Nanobody design against a scarab beetle odorant binding protein

The nanobody covered a mostly helical surface of odorant binding protein 16 from Scarabaeidae, made up of two helical stretches and part of the loop between them. The patch mixed leucines and alanines with polar and charged side chains. Nothing here was measured in the laboratory: both the structures and the effects on binding were computed.

Target sequence: MKTIALVVLFAVLVSCQDSEEKRAERVRKYREECVQETKVDPALIDKADAGDFADTRELKCFAKCFYTKAGFFSEKGELLLDVVKTKIPPEHEREKALTIIELCKDLKGSDACETAYAIHKCYFQNAHAAQLHKN

Starting nanobody: QVQLQESGGGLVQPGGSLRLSCAASGFTFDDISEYWVRQAPEKGLEWVSTIIIKNGKTYYADSVKGRFTVSRDNAKNTLYLQMNSLKPEDAAQYYCAKNVIVSRADTETYRGQGTQVTVSS

A model of the two together, with the target as the first chain:
């Protein structure tokens, strides 16, 4: 599985409903759109995908943009937990993902960008350590 | 803020067993999870196992499933990794790490210094 963005965790969250090829197309499209929208340096996305979370506004707003396009966040920065739960596959990985989401869901920053980034970072640090995508 | 100390590494023959420990100290707002990663020479970090602190659920990499068991003694704030049926490919520096909530809008991961596991005949 090739991942090119902050979105390793998104690929896990939505894998059961789409072919891997269609999922990769959406990930690439959302990344492209959100880089253009936020003007984030793409290198910061790659660093975050490796666990190096920069403290920059553009990267935080990239996370908000991406998760909003994926349907997991509202434009107001609310985690749409019901949507997230319906997108996770019904396999062993589902229970792990739900447990981590429950642990991270209450983080809240000063606005939507800060909130999306905090939840994403929390989920990534717990799920990435569990390494669902198998490099 | 949080300090992690691994112990229990050493030299073992193929097929042998070791038990790693990771003692945690320091204050946290809330604890999320603990995990083991390992690094062999000229390889990147490889995730081994995770335990979710609040519910005790455990997860394993396919390469160690059925041979390794992660557990936690909450009273001692200590994480364990029981490694059975060790193989030469399990030889690595093993690190424990802990994910914690440090503030309303932030989390941190702490990692120990590691302990070496060597598997040779």
């Amino acid at each position: 599985m090739k991942t090119i963005a902050l979105v390793v965790l998104f690929a896990v969250l939505v894998s059961c409903q789409d072919s891997e090829e269609k999922r990769a197309e959406r990930v690439r499209k959302y990344r492209e759109e959100c880089v253009q929208e936020t003007k984030v340096d793409p290198a910061l996305i790659d660093k975050a995908d490796a666990g190096d979370f920069a403290d920059t506004r553009e990267l935080k707003c990239f996370a908000k943009c991406f998760y909003t396009k994926a349907g997991f966040f509202s434009e107001k920065g609310e985690l749409l937990l019901d949507v997230v739960k319906t997108k996770i596959p019904p396999e062993h990985e589902r229970e792990k993902a739900l447990t981590i989401i429950e642990l991270c869901k209450d983080l809240k920053g000063s606005d939507a960008c800060e909130t999306a980034y905090a939840i994403h970072k929390c989920y990534f640090q717990n799920a990435h350590a569990a390494q669902l995508h198998k490099n | 803020q949080v300090q992690l100390q691994e112990s229990g590494g050493g030299l073992v023959q193929p097929g042998g067993s070791l038990r790693l420990s990771c003692a945690a100290s320091g204050f946290t707002f809330d604890d999320i999870s603990e995990y083991w990663v390992r690094q062999a020479p000229e390889k990147g970090l490889e995730w081994v196992s995770t335990i979710i602190i609040k519910n005790g659920k455990t997860y394993y990499a396919d390469s160690v499933k059925g041979r390794f068991t992660v557990s936690r003694d909450n009273a001692k704030n200590t994480l364990y990794l029981q490694m059975n049926s060790l193989k030469p490919e399990d030889a690595a520096q093993y690190y424990c790490a802990k994910n914690v909530i440090v503030s309303r809008a932030d989390t941190e991961t702490y990692r120990g210094q590691g302990t070496q596991v060597t598997v040779s005949s």

Residues are numbered sequentially along each chain, without an antibody numbering scheme. In the starting model, the binder's CDR1 lay against target Leu103, Asn126 and Ala129, CDR2 followed the helix from target Glu95 to Leu103, and CDR3 met target Lys121, Cys122, Gln125 and Asn126. Each step introduced mutations into the parent, meaning the best design up to that point, and was compared with it.

1. Y59H+S103Y was predicted to diminish binding. In the parent, Tyr59 of CDR2 rested against target Lys96, while Ser103 of CDR3 had no lasting contact. The variant could not be placed reliably on the target. The smaller histidine may have covered the lysine's hydrocarbon stem less well, but the added bulk at 103 could also have been responsible. Neither mutation was kept.

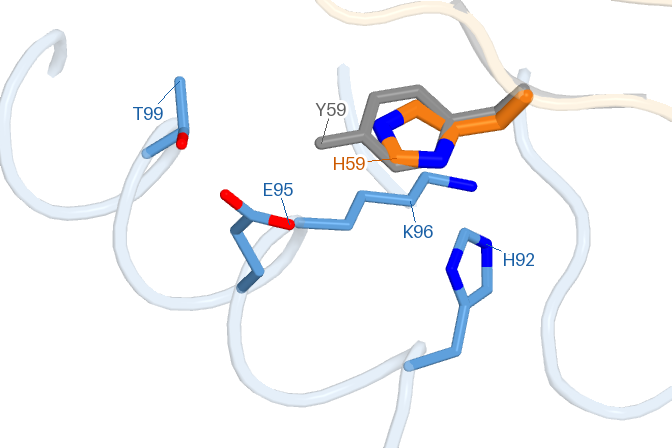
Y59H overlaid on the parent's pose near target His92, Glu95, Lys96 and Thr99, with the old side chain in gray, the new one in orange and target residues in blue. In every panel, a dashed line is a polar contact in that particular model; the description keeps to bonds found in a majority of the models.

2. R104A left predicted binding about the same. Arg104 in CDR3 only grazed target Leu107 and Lys108, and alanine did likewise, suggesting that the long, charged side chain added little in this design. The parent kept its arginine.

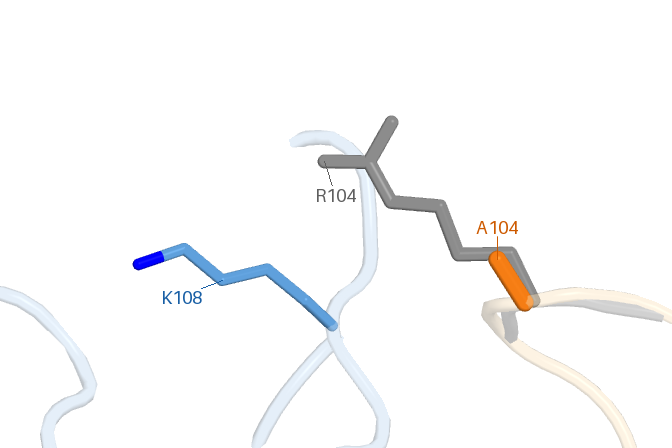
R104A beside target Lys108.

3. With T107M, the modelled interface deteriorated. Thr107 in CDR3 had sat against target Cys122, with a hydrogen bond to target Gln125 and a backbone hydrogen bond to target Lys121. The variant had no dependable pose. Methionine is longer and lacks a hydroxyl, so it probably suited this close, partly polar site less well, and threonine stayed.

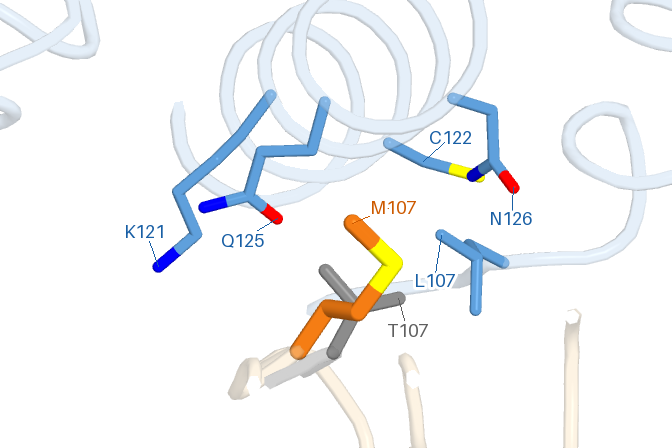
T107M among target Leu107, Lys121, Cys122, Gln125 and Asn126.

4. Y35F gave a poorer predicted binder. Tyr35 in CDR1 had leaned on target Ala129, and the variant's placement was uncertain. Phenylalanine keeps the ring and lacks only the hydroxyl, which points to a role for that group, although the parent's contacts did not show one. Tyrosine was retained.

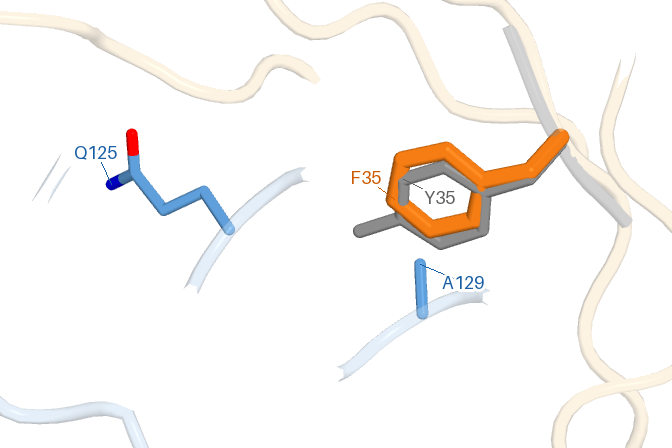
Y35F overlaid on the parent's pose, with target Gln125 and Ala129.

5. N55S+N99I was predicted to boost binding greatly. In CDR2, Asn55 had brushed target Thr99, whereas serine made no persistent contact. In CDR3, Ile99 gave up the asparagine's hydrogen bonds to target Gln125 and Asn126 but still lay against both. Elsewhere, binder Tyr35 gained packing and a hydrogen bond with target His133, binder Tyr59 gained a hydrogen bond to target Thr99, and framework Trp47 lost contact with target Ala130. Isoleucine may have helped because it costs less to remove from water than an amide, though the two mutations were not separated. Both passed into the new parent.

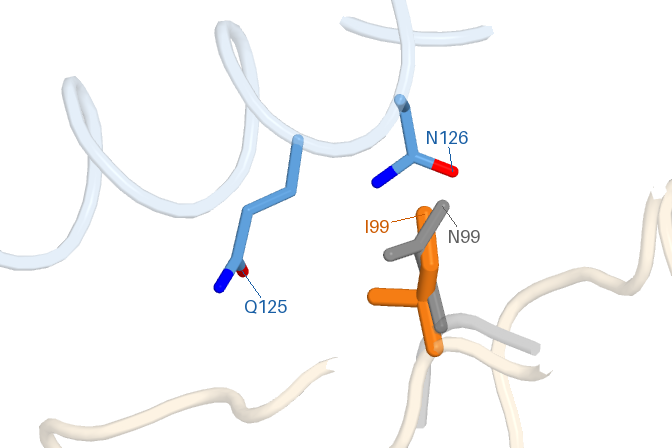
N99I with target Gln125 and Asn126.

6. The S33Y+T107W variant was expected to be a much weaker binder. Ser33 in CDR1 had formed a hydrogen bond to target Asn126, and binder Thr107 had fitted against target Lys121, Cys122 and Gln125. No convincing complex emerged with aromatic rings in place of these small side chains. Crowding at either site was a plausible cause, and the pair was dropped.

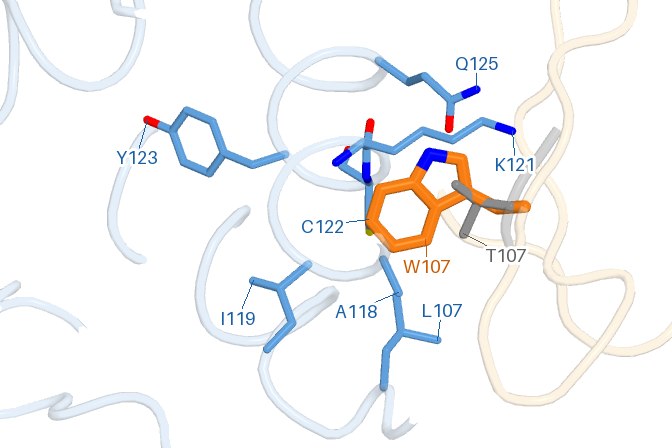
T107W overlaid on the parent's pose, with target residues including Leu107, Ala118, Lys121, Cys122 and Gln125.

7. E108K made the design a poorer predicted binder. In this parent, Glu108 of CDR3 formed a salt bridge with target Lys121. The new lysine only skimmed target Gln125, and binder Tyr35 lost its hold on target His133. Replacing an attractive charge pair with like charges probably accounted for the decline, and the glutamate remained.

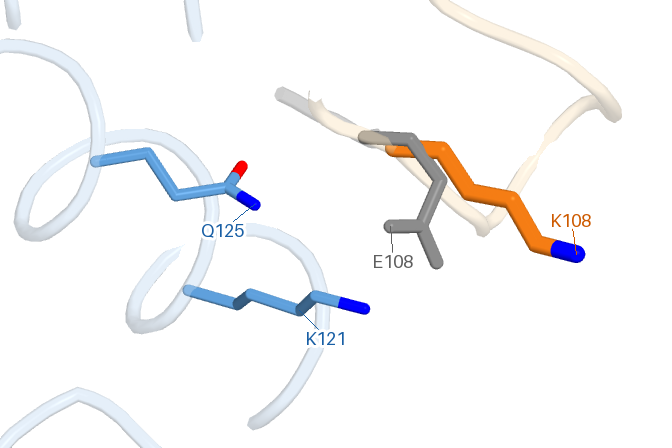
E108K near target Lys121 and Gln125.

8. The modelled interface improved with I101R. This CDR3 position rested on target Leu107 both before and after the mutation, and the binder's Thr107 now reached that leucine too. Arginine's hydrocarbon stem could apparently do the packing of isoleucine, perhaps leaving its charged tip in water. The variant became the parent.

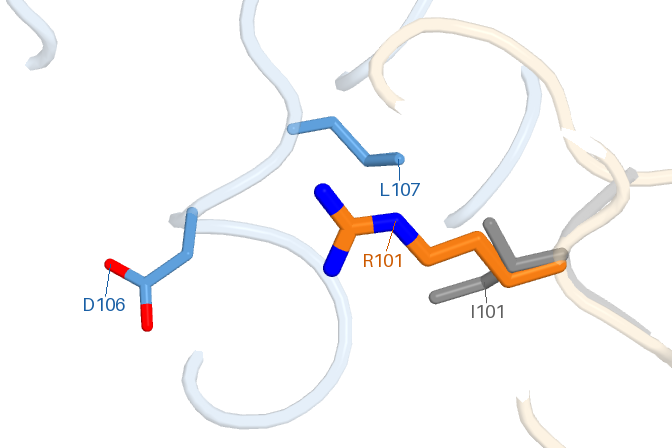
I101R beside target Asp106 and Leu107.

9. R104G+A105T was predicted to diminish binding sharply. Binder Arg104 had shared a main-chain hydrogen bond with target Lys108, while binder Ala105 lightly touched target Leu107, Lys108, Gly109 and Ala118. The variant's position on the target was unresolved. Glycine can make the same backbone bond but may have loosened the loop, and the branched threonine may have lacked room. The parent was unchanged.

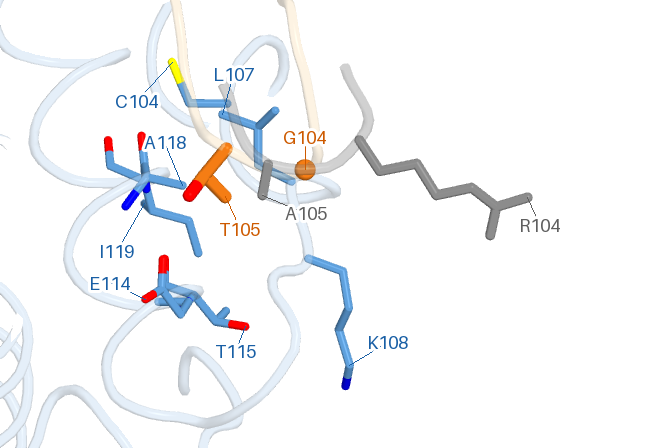
R104G+A105T overlaid on the parent's pose, with target residues including Leu107, Lys108, Glu114 and Ala118.

10. E108K, now made in the parent carrying Arg101, was expected to give a far weaker binder. Binder Glu108 had again been paired with target Lys121, and this time the variant yielded no trustworthy pose. The same direction of effect in both backgrounds supported the inference that a positive charge was unwelcome next to that lysine. The mutation was discarded.

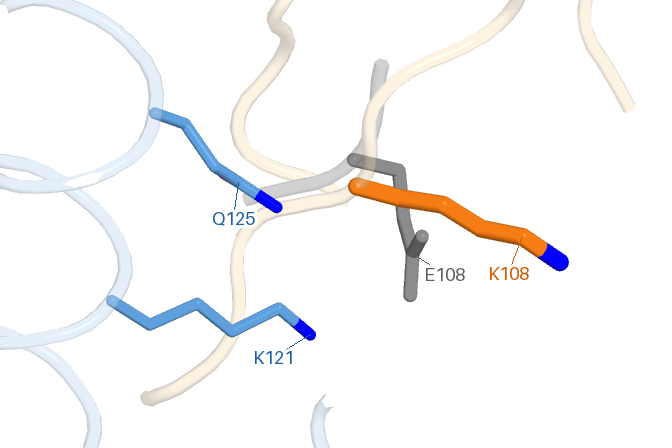
E108K with target Lys121 and Gln125.

11. The modelled interface deteriorated badly with I99E+A105R. Binder Ile99 had lain against target Gln125 and Asn126, and binder Ala105 close to the target loop and Ala118. Without a reliable model of the variant, the cause was unclear. Glutamate may have buried a charge without a partner, or arginine may have been too large for the space by the loop. Neither was carried forward.

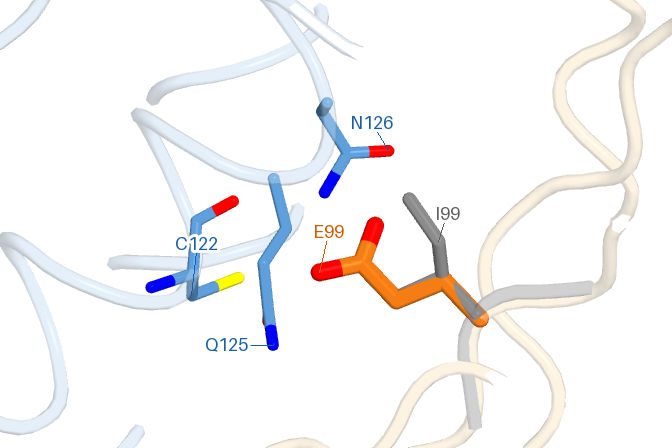
I99E overlaid on the parent's pose, with target Cys122, Gln125 and Asn126.

12. Y59N produced a much poorer predicted binder. By now, binder Tyr59 lay across target Glu95 and Lys96 and formed hydrogen bonds to target Glu95 and Thr99. The variant could not be positioned with confidence. Asparagine can form hydrogen bonds, but it probably lacked the reach and broad face of tyrosine, a reading also consistent with the histidine variant in step 1. Tyrosine stayed.

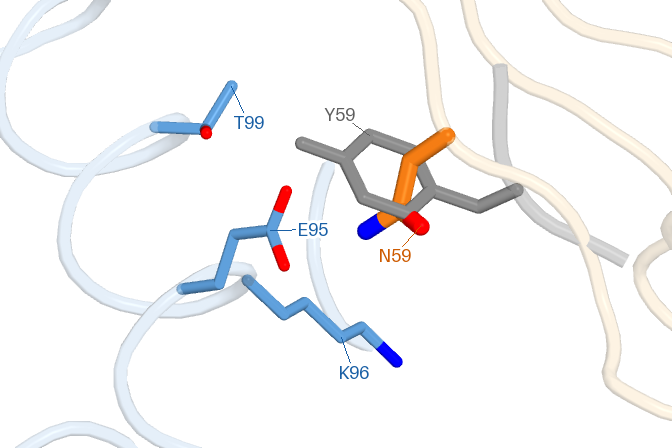
Y59N beside target Glu95, Lys96 and Thr99.

13. I99L+A105D was predicted to diminish binding severely. The parent's Ile99 met target Gln125 and Asn126, and its Ala105 skirted the target loop, but the variant's contacts could not be established. Leucine preserves hydrophobicity while shifting the branch point. Aspartate adds size and charge, so it seemed the likelier cause, although a need for isoleucine's shape could not be excluded. Both were rejected.

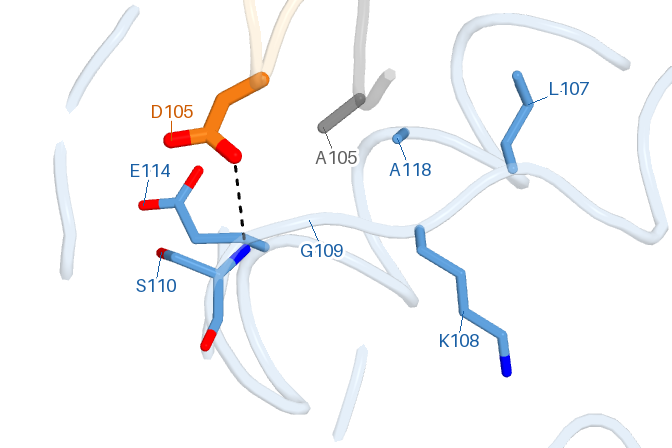
A105D among target Leu107, Lys108, Gly109, Ser110, Glu114 and Ala118.

14. With I32L+S55G, the design was expected to be a stronger binder. Leu32 in CDR1 sat against target Leu103 as isoleucine had, and binder position 55 still had no regular contact. The contacts therefore did not explain the gain. Leucine might have fitted its nonpolar partner more comfortably, or glycine might have eased the CDR2 turn. The double mutant became the parent.

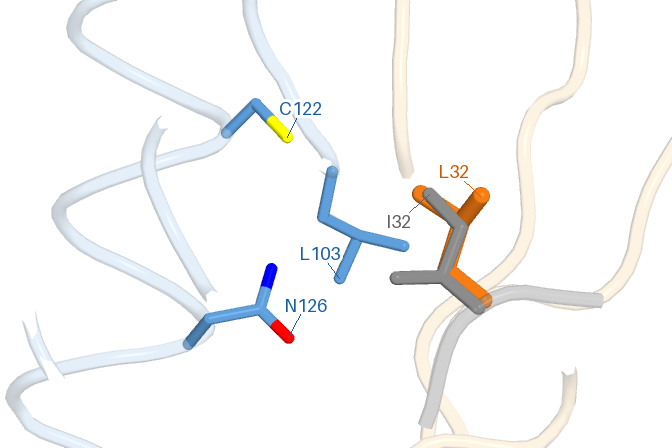
I32L with target Leu103, Cys122 and Asn126.

15. L32T+I99T caused the modelled interface to deteriorate greatly. Binder Thr32 exchanged packing against target Leu103 for a hydrogen bond to target Asn126, and binder Thr99 touched target Asn126 but no longer Gln125. Binder Tyr35 gained a hydrogen bond to the backbone of target Gln125, and binder Val37 met target Ala129. Meanwhile, binder Lys57 lost its hydrogen bond to target Thr99, and binder Thr107 lost its backbone bond to target Gln125. The new contacts apparently could not make up for the lost packing and bonds, and the parent was kept.

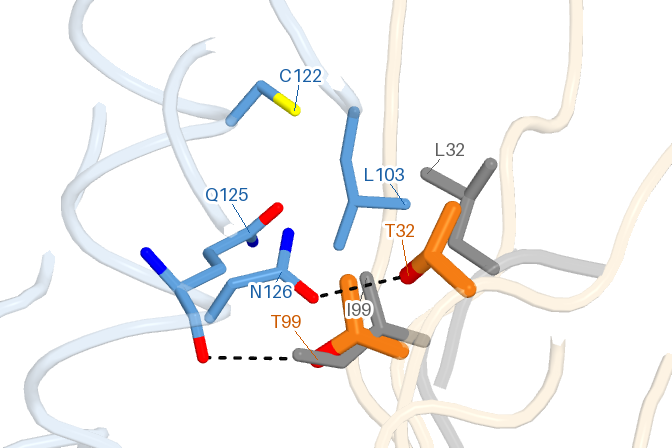
L32T+I99T near target Leu103, Cys122, Gln125 and Asn126.

16. R101W yielded a far poorer predicted binder. Binder Arg101 had rested on target Leu107, and no clear binding arrangement was found with tryptophan. Since isoleucine and arginine had both packed there, the broad, rigid ring may have been the wrong shape for the site. Arginine was retained.

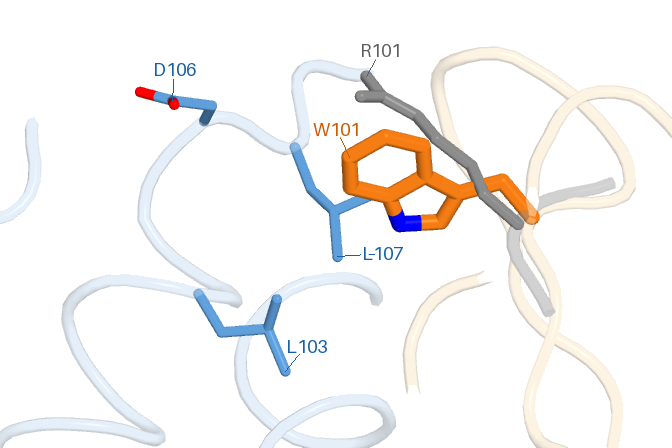
R101W beside target Leu103, Asp106 and Leu107.

The best design overall came from step 14 and carried I32L+N55G+N99I+I101R relative to the start. It was a far better predicted binder than the starting nanobody, and its interface was modelled with confidence.

Final nanobody: QVQLQESGGGLVQPGGSLRLSCAASGFTFDDLSEYWVRQAPEKGLEWVSTIIIKGGKTYYADSVKGRFTVSRDNAKNTLYLQMNSLKPEDAAQYYCAKIVRVSRADTETYRGQGTQVTVSS

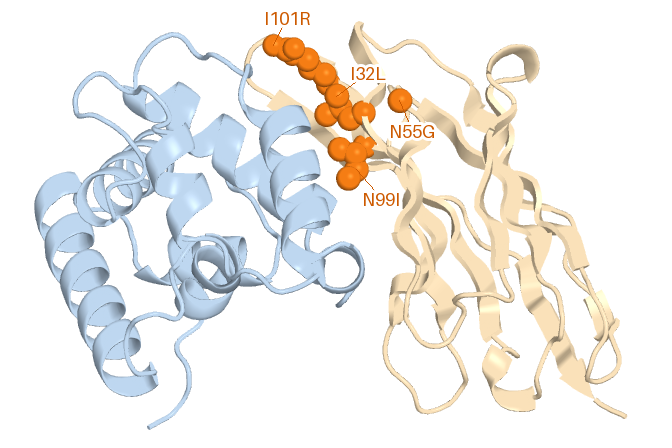
The whole final complex, with the target in pale blue, the binder in pale orange and the side chains that differ from the start as orange spheres.

On this target, the predictions favored aliphatic packing in the middle of the interface: binder Leu32 on target Leu103, binder Ile99 on target Gln125 and Asn126, and binder Arg101, presumably through its stem, on target Leu107. The evidence for positions 32 and 99 came only from paired mutations. Polar contacts surrounded this packing. In CDR2, Tyr59 and Lys57 engaged target Glu95 and Thr99, and in CDR3, the acidic Asp106 and Glu108 paired with target Lys121. Small hydroxyl-bearing residues suited the close approaches, with binder Ser33 at target Asn126 and binder Thr107 at target Cys122 and Gln125. Binder position 35, by target Ala129, did better as tyrosine than as phenylalanine.

The predictions disfavored a positive charge at binder position 108, a smaller side chain at 59, a larger one at 107 and tryptophan at 101. Less certainly, because the mutations came in pairs, they also argued against polar residues at binder positions 32 and 99, enlarging Ser33 or Ala105, and glycine at 104, where the binder's backbone bonded to target Lys108.